# Substitutions in a minibinder against a DUF2161 phosphodiesterase

The target is a bacterial DUF2161 domain-containing phosphodiesterase.

Target sequence: MPLESDLYPPVKALLESQGYVVKGEVAHCDVVGVRDDGPPVIVELKRAFNLGLLLQGVDRLALTDTVYLGIGRIPKQSKEIRGLCRRLGLGLIVVTGQRAEVLLDPAPYAPRKNKRKVGRLLGEHARRVGDPNLGGSSTKVPMMTSYRQEAVRCAELLRAGPMKLAQMRASADVPNAAKILQKDYYGWFERVERGTYALTPAGLTGIARYTEPSVSAAGS

Starting binder: EEEEEREEARREYEKYLEIADAIREIYPEMMPSGDDPDVRFLRKIYEEAVREVRRLRAKERRR

Predicted complex (target, then binder):
């Protein structure tokens, strides 16, 4: 297992190869590179991607736009981590062995700084029933992911009965239906014949939590 | 003085909110753990960030 200190030499070498003069442990930053009269590059190092590393990176954006997070292994969730870094305006470097590789450069993607979003998040928290211990239920609607969003769409198509995979893939809302049905993380789907899928009982009941219906009498 | 402490607490938790908001924008609704490995990793980070927002918000509103 590489130590966090083992990440510095490869990152230093990477930045030096790009013309930076690199020093470590400068002004509480793990790595600082300077080149010409340009802005500094800051790299924060951690063995693994976590909230503490993200916080350090966000803090450093007050000093320069060019901030990378450096991690000691390629994570399985690389696409998701790069998406998060991109949304936050952070770059990403991975160190494997003695080599550092840039997975993402910082870009001027500033999520809309929206003070109302702060109020909305806190409002959603405030609107929760004051006691989350009601009846031992998991109490909150689970957070939707891109997999779950697509899985719910697949399940909605299948609510009316079995459907061929080809028909599901033709839907603009579910281009990845094959992957969704193959992964089947929640046990919602079953293959009833070649190329044809149906909802399981778990699928029918499970999606209710994410598709809370308008209970207006829609002629159910 | 108390107002300054409240504003400092607010500035502190805004960093966690930015991270949580970024995760919500990428994954608008998150899954229970264990069933979707892509979600589990980011969901843990999101929950940590929200916990810090709650802690610092309570500190801000102490009284």
């Amino acid at each position: 297992m590489p130590l966090e200190s083992d990440l510095y030499p490869p990152v230093k070498a990477l930045l030096e190869s790009q013309g930076y003069v690199v020093k470590g442990e400068v002004a509480h930053c793990d790595v600082v590179g300077v080149r010409d009269d340009g802005p500094p590059v800051i790299v924060e190092l951690k063995r693994a991607f976590n909230l503490g590393l993200l916080l350090q990176g966000v803090d450093r954006l007050a000093l320069t736009d060019t901030v990378y997070l450096g991690i000691g292994r390629i994570p399985k969730q690389s696409k998701e981590i790069r998406g998060l870094c991109r949304r936050l305006g952070l770059g990403l470097i991975v160190v494997t062995g003695q080599r550092a590789e840039v997975l993402l450069d910082p870009a001027p993607y500033a999520p809309r700084k929206n003070k109302r979003k702060v109020g909305r998040l806190l409002g959603e928290h405030a609107r929760r029933v004051g006691d989350p211990n009601l009846g031992g239920s998991s109490t909150k609607v689970p957070m939707m992911t891109s997999y779950r969003q697509e899985a719910v769409r697949c399940a909605e198509l299948l609510r009316a009965g079995p459907m061929k995979l080809a028909q599901m893939r033709a839907s603009a809302d579910v281009p990845n239906a094959a992957k969704i049905l193959q992964k089947d993380y929640y046990g919602w789907f079953e293959r009833v014949e070649r190329g044809t899928y149906a909802l399981t009982p778990a699928g029918l009941t499970g999606i209710a939590r994410y598709t809370e219906p308008s209970v207006s009498a829609a002629g159910s | 003085e108390e107002e300054e402490e409240r504003e400092e607490a607010r500035r502190e938790y805004e960093k966690y909110l930015e991270i949580a908001d970024a995760i919500r924008e990428i994954y608008p609704e998150m899954m229970p753990s264990g069933d979707d490995p892509d979600v589990r990793f980011l969901r843990k980070i999101y929950e940590e960030a929200v916990r810090e927002v709650r802690r610092l918000r309570a500190k801000e509103r102490r009284r």

All structures and effects on binding described here come from computation, not from experiment.

## Glu25→Ser and Asp36→Asn

What happens when the starting binder, the first template, gives up two acidic side chains?

Prediction: The mutant comes out about level, so the template stays. In helix 1, Ser25 replaces a salt bridge to the target's Arg87 with a hydrogen bond, suggesting that the charge is dispensable. Loop position 36 makes no steady contact either way.

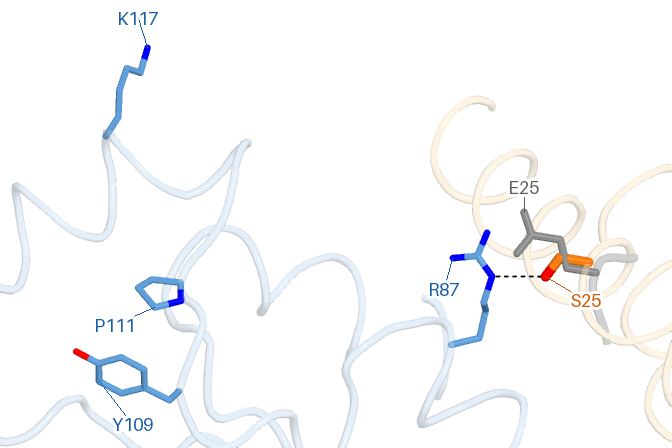
Glu25→Ser near the target's Arg87, with the old side chain gray, the new one orange and target residues blue. Here and below, any dashes link polar atoms that lie close in one sampled model; a bond that most other predictions lack is treated as absent in the text.

## Lys15→Tyr and Tyr27→Asn

How does this pair in helix 1 fare?

Prediction: The mutant is a poorer predicted binder, with no reliable pose. In the template, Lys15 forms a salt bridge with the target's Asp59, and Tyr27 lies against its Glu80. Losing either the charge or the ring could be responsible.

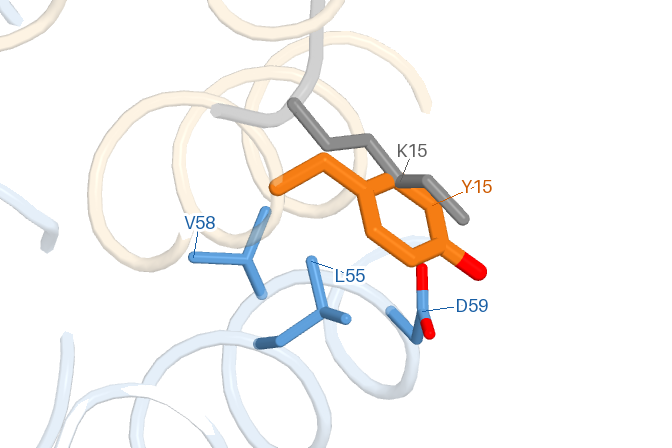
Lys15→Tyr overlaid on the template's pose, near the target's Leu55, Val58 and Asp59.

## Glu29→Lys and Ile45→Val

What about a charge reversal in helix 1 and a shorter side chain in helix 2?

Prediction: This mutant falls behind and cannot be placed confidently. Glu29 has no steady partner, whereas Ile45 rests on the target's Phe49 and Leu51. Valine may fill that greasy patch less well, though its effect is not isolated.

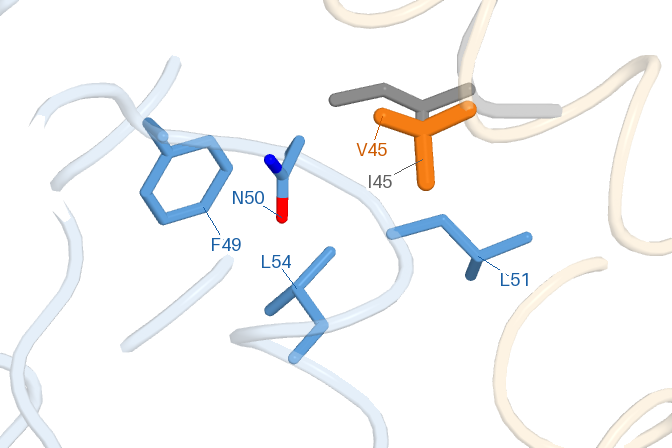
Ile45→Val overlaid on the template's pose, near the target's Phe49 and Leu51.

## Ile23→Val and Met31→Leu

Do two conservative substitutions in helix 1 matter?

Prediction: The mutant comes out ahead and becomes the template. Val23 keeps isoleucine's contact with the target's Leu84, while Leu31 loses methionine's faint touch on the target's Arg148 and Tyr186. The pose shifts, and the contacts leave the gain unexplained.

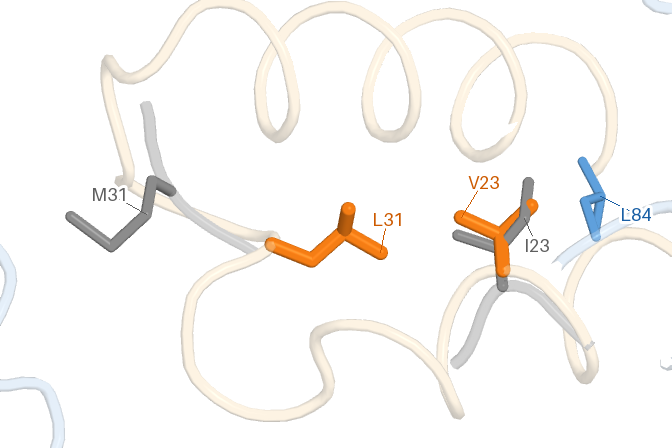
Ile23→Val and Met31→Leu with the target's Leu84, the old binder overlaid on the new pose.

## Met30→Leu and Glu48→Gln

What follows from one similar-sized replacement in each helix?

Prediction: The mutant lands far behind, without a dependable pose. The template's Met30 leans on the target's Tyr185, a fit that branched leucine may not reproduce. Glu48 only grazes the target's Leu51, but its charge could matter indirectly.

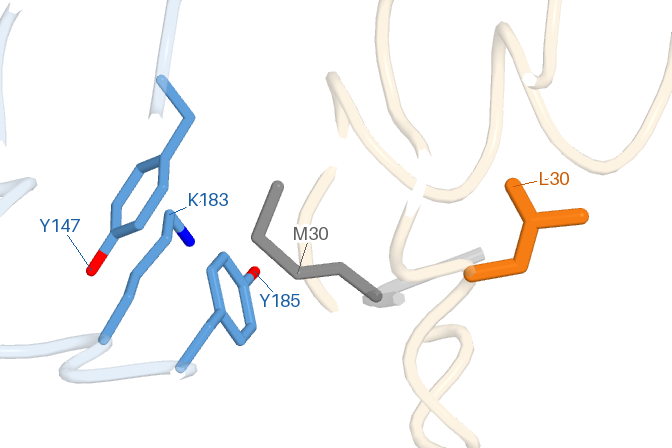
Met30→Leu overlaid on the template's pose, near the target's Lys183 and Tyr185.

## Ile19→Leu, Leu42→Val and Glu48→Ser

How do these three substitutions across both helices compare with the template?

Prediction: They make a much poorer predicted binder whose placement is uncertain. Ile19 nestles among the target's Leu51, Leu54, Val58 and Leu88, where even an isomer might fit badly. Leu42, which meets the target's Glu80, and Glu48 also shrink, so the cause is unresolved.

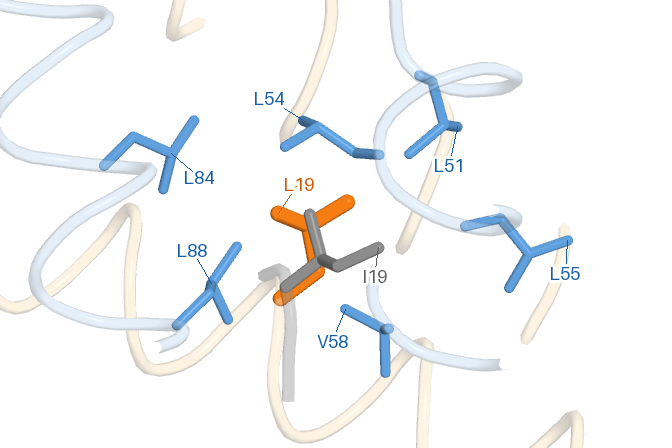
Ile19→Leu overlaid on the template's pose, among the target's Leu51, Leu54, Val58 and Leu88.

## Asp38→Lys and Ala49→Tyr

What do a lysine in the loop and a tyrosine in helix 2 bring?

Prediction: The mutant trails by a wide margin, and no convincing pose emerges. Asp38 sits near the target's like-charged Glu80, so lysine looks attractive on paper. However, Ala49 lies against the target's Leu51, where a bulky ring may not fit.

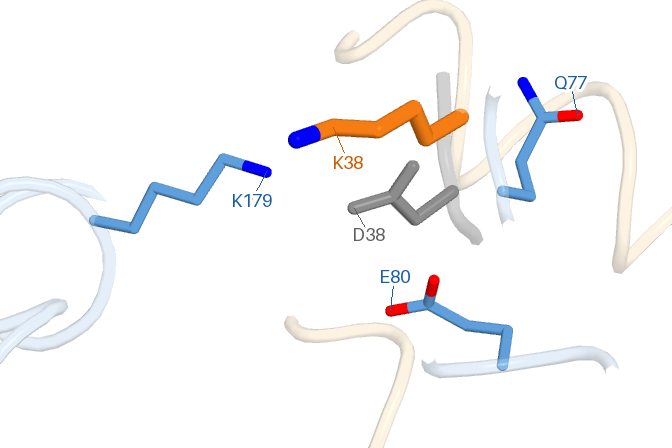
Asp38→Lys overlaid on the template's pose, near the target's Gln77 and Glu80.

## Tyr16→Lys and Glu48→Ala

What if helix 1 trades a ring for a charge and helix 2 loses an acid?

Prediction: The result is a far poorer predicted binder, lacking a settled pose. Tyr16 covers the target's Leu51 and Leu55, a nonpolar surface unlikely to welcome lysine. Removing Glu48 may contribute too.

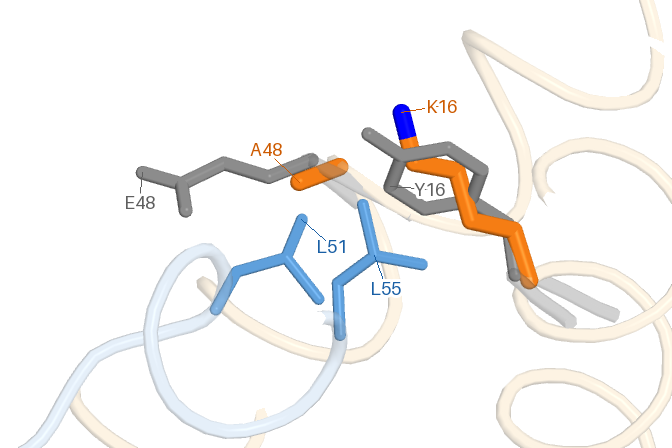
Tyr16→Lys and Glu48→Ala overlaid on the template's pose, near the target's Leu51 and Leu55.

## Asp36→His and Glu48→Lys

How does replacing acids in the loop and helix 2 turn out?

Prediction: The mutant comes out far behind, with no trustworthy pose. Neither original residue makes substantial contact, so the interface offers little explanation. Every mutant altering Glu48 has fared badly, hinting at a role for it, though it never changes alone.

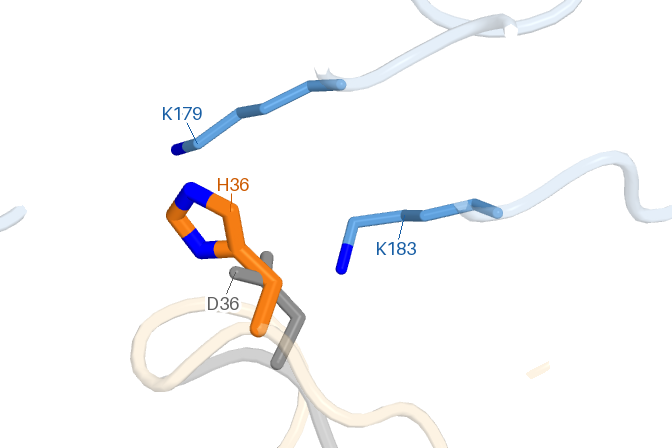
Asp36→His overlaid on the template's pose, near the target's Lys179 and Lys183.

## Ile19→Val, Tyr27→Glu and Leu42→Trp

What comes of a smaller residue and a new acid in helix 1, plus a larger residue in helix 2?

Prediction: Modelled binding is much poorer, and the pose is unreliable. Val19 offers less bulk to the target's leucine cluster. Tyr27 hydrogen-bonds to the target's Glu80, which glutamate would probably repel, and Trp42 could crowd that same residue.

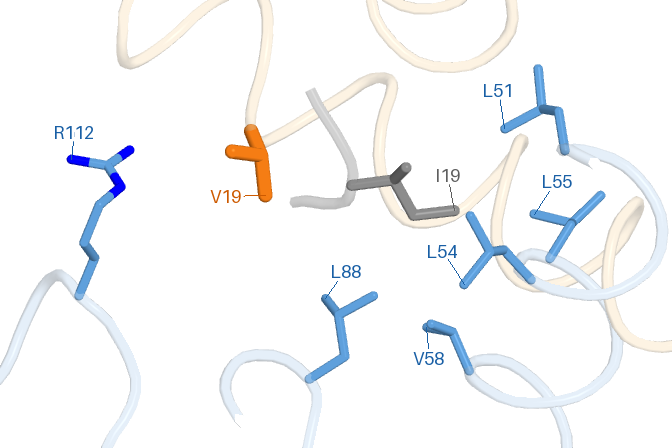
Ile19→Val overlaid on the template's pose, near the target's Leu51, Leu54, Val58 and Leu88.

## Ala22→Lys, Glu29→Leu and Asp38→Lys

How does a more positive helix 1 and loop perform?

Prediction: The mutant drops far behind and finds no firm placement. Ala22 sits against the target's Leu88, near its Arg87, where lysine may be too long and unfavorably charged. Glu29 has no steady contact to lose. Lys38 again appears in a losing mutant, without being singled out.

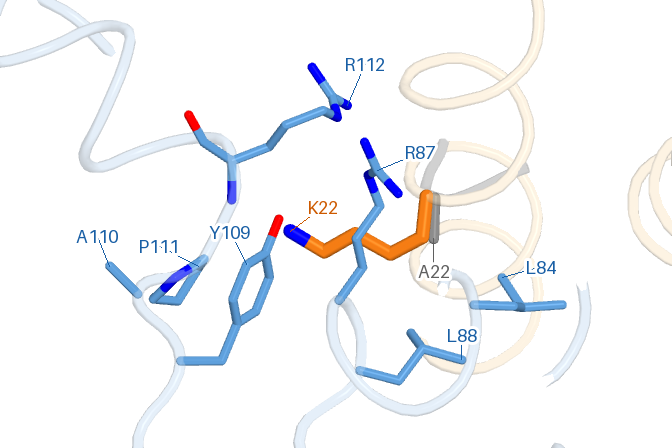
Ala22→Lys overlaid on the template's pose, near the target's Leu84, Arg87 and Leu88.

## Pro28→Asp and Pro32→Asp

What happens when two prolines late in helix 1 become aspartates?

Prediction: This is a far better predicted binder, and it becomes the template. Neither proline holds a steady contact, but both aspartates form salt bridges with the target's Arg148, and Asp32 also meets its Thr145. The pose shifts, ending the close approach of the binder's Asp38 to the target's Glu80. Charge pairing plausibly helps, as might a freer backbone.

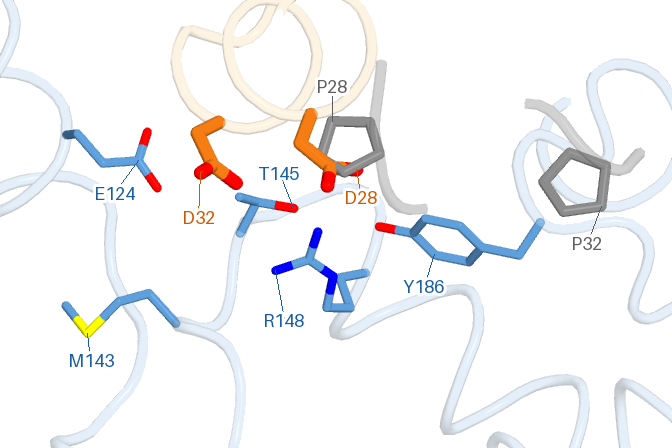
Pro28→Asp and Pro32→Asp near the target's Thr145 and Arg148, the old binder overlaid on the new pose.

## Lys15→His, Arg43→Phe and Glu47→Asp

How does one substitution in helix 1 combine with two in helix 2?

Prediction: The mutant comes out ahead, and all three substitutions enter the template. His15 still lies against the target's Leu55, Val58 and Asp59, but without lysine's salt bridge. Phe43 packs against the target's Tyr185, which arginine only brushes, and Asp47 adds a hydrogen bond to it. Engaging that tyrosine may account for the gain, though the pose also moves.

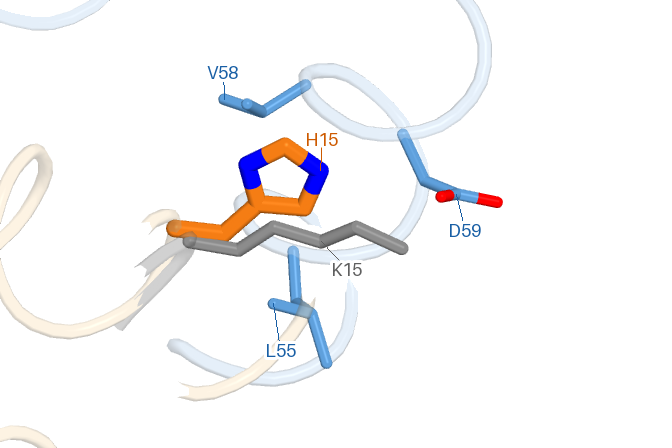
Lys15→His near the target's Leu55, Val58 and Asp59, the old binder overlaid on the new pose.

## Phe41→Met and Arg51→Asp

What is the effect of this pair in helix 2?

Prediction: The mutant is a much poorer predicted binder. Phe41 sits among the target's Phe49, Gln77, Glu80 and Ile81. Met41 reaches the target's Pro75 but loses Gln77 and Glu80, suggesting that a flexible chain substitutes poorly for the ring. Binder position 51 has no steady contact in either form.

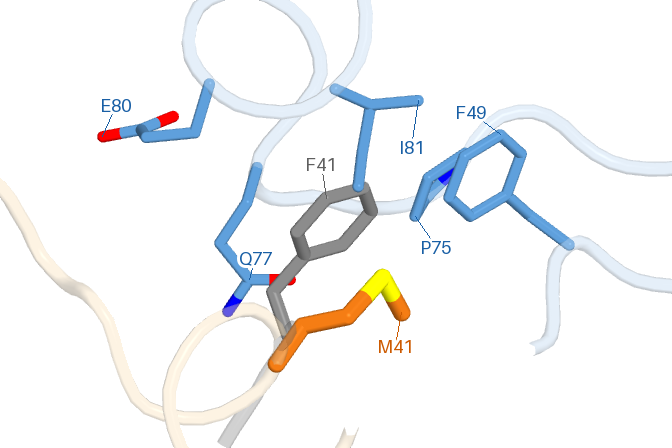
Phe41→Met among the target's Phe49, Pro75, Gln77, Glu80 and Ile81.

## Ile26→Val and Leu31→Gly

What does trimming two side chains in helix 1 do?

Prediction: It puts the mutant far behind. Val26 keeps the target's Gly83 and Leu84 but exchanges Arg87 for Glu80. Leu31 only skims the target, yet glycine could loosen the helix. Nearby, the binder's Met30 and Asp35 both lose the target's Lys79.

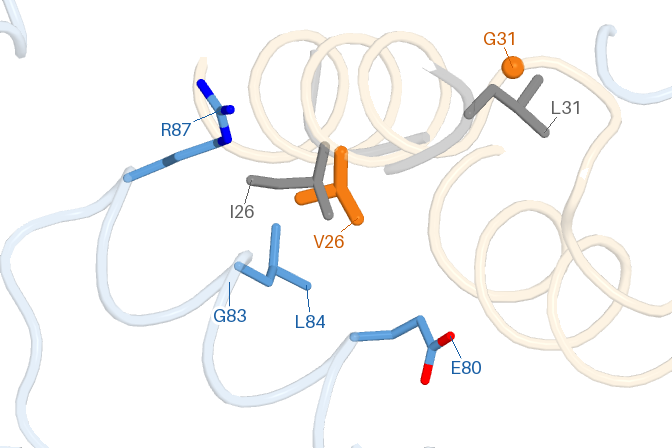
Ile26→Val and Leu31→Gly with the target's Glu80, Gly83, Leu84 and Arg87, the old binder overlaid on the new pose.

## Arg24→Ala, Ile26→Val and Val50→Glu

How does Val26 fare with different partners in helices 1 and 2?

Prediction: The mutant roughly ties, and the template is kept. Ala24 gives up only glancing contacts with the target's Tyr185 and Tyr186, and position 50 has no steady partner. Val26 makes the same contacts as in the previous mutant, which points to Gly31 as the likelier liability there.

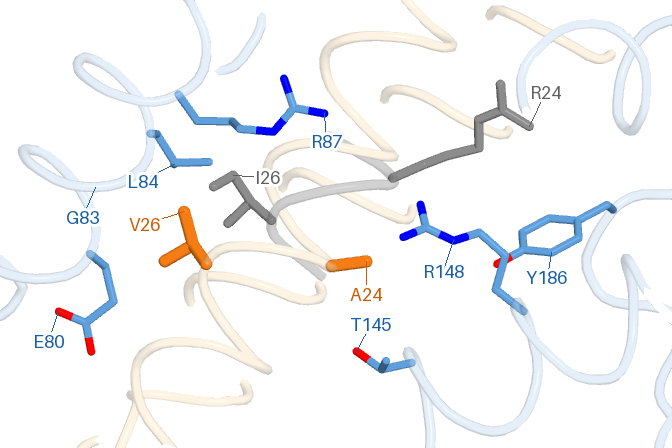
Ile26→Val and Arg24→Ala, with the target's Glu80, Leu84, Arg87 and Tyr186.

## Glu29→Asn and Phe41→Leu

What about an amide in helix 1 and a leucine in helix 2?

Prediction: The mutant finishes far behind. Of phenylalanine's target partners, Leu41 retains only Ile81, while position 29 still has no steady contact. Together with the methionine result, this suggests that the site needs a broad aromatic ring.

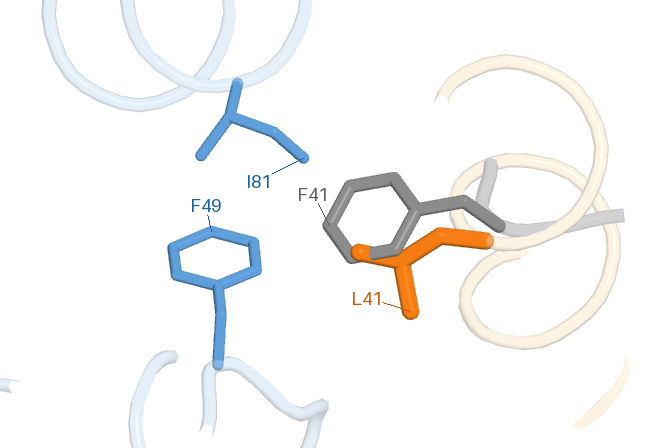
Phe41→Leu near the target's Phe49 and Ile81, the old binder overlaid on the new pose.

## Ile19→Thr, Arg24→Tyr and Asp47→Glu

How do two hydroxyl-bearing residues in helix 1 and a longer acid in helix 2 perform?

Prediction: They yield a far poorer predicted binder. Small, polar Thr19 hardly reaches the target's Leu51, Leu54 and Leu55, and the binder's His15 and Tyr16 lose contacts as the pose shifts. Glu47 touches the target's Tyr185 without the hydrogen bond. Tyr24 gains the target's Met144, Arg148 and Tyr186, apparently too little to compensate.

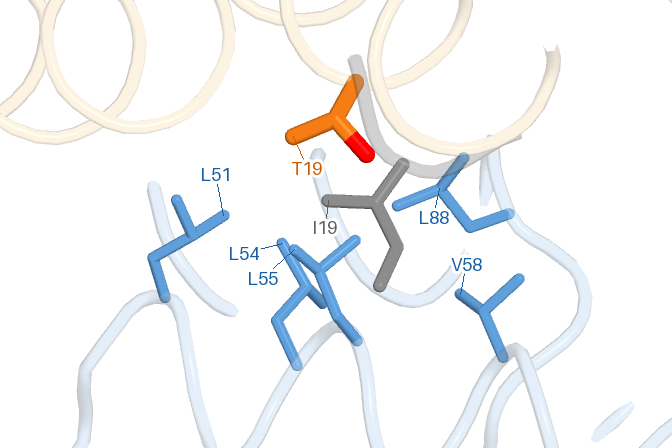
Ile19→Thr near the target's Leu51, Leu54, Leu55, Val58 and Leu88.

## The final design

The best design is the last template, a far better predicted binder than the start, with a confidently modelled interface. It carries Lys15→His, Ile23→Val, Pro28→Asp, Met31→Leu, Pro32→Asp, Arg43→Phe and Glu47→Asp.

Final sequence: EEEEEREEARREYEHYLEIADAVREIYDEMLDSGDDPDVRFLFKIYDEAVREVRRLRAKERRR

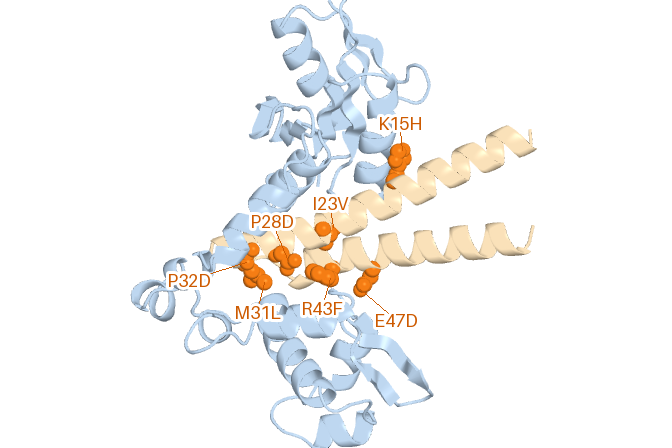
The final complex, with the target pale blue, the binder pale orange and side chains that differ from the start as orange spheres.

## What this target wants from a binder

The predictions favor nonpolar cover for the target's Leu51, Leu54 and Leu55, supplied by the binder's Tyr16, Ile19 and small Ala49. They favor an aromatic ring at binder position 41, beside Ile45, against the target's Phe49. Compact residues at binder positions 22, 23 and 26 suit the target's Leu84 and Leu88, while Phe43, Tyr46 and Asp47 engage its Tyr185.

Acids at binder positions 28 and 32 are favored as a pair, although their partners vary with the pose. In the final model, Asp32 pairs with the target's Arg120 rather than Arg148. The salt bridges from binder positions 15 and 25 appear replaceable.

The predictions argue against replacing Ile19 or Phe41, putting lysine at binder positions 16, 22 or 38, adding bulk at 49, placing glycine at 31 or altering Glu48. Each of these warnings is an inference from substitutions made in combination.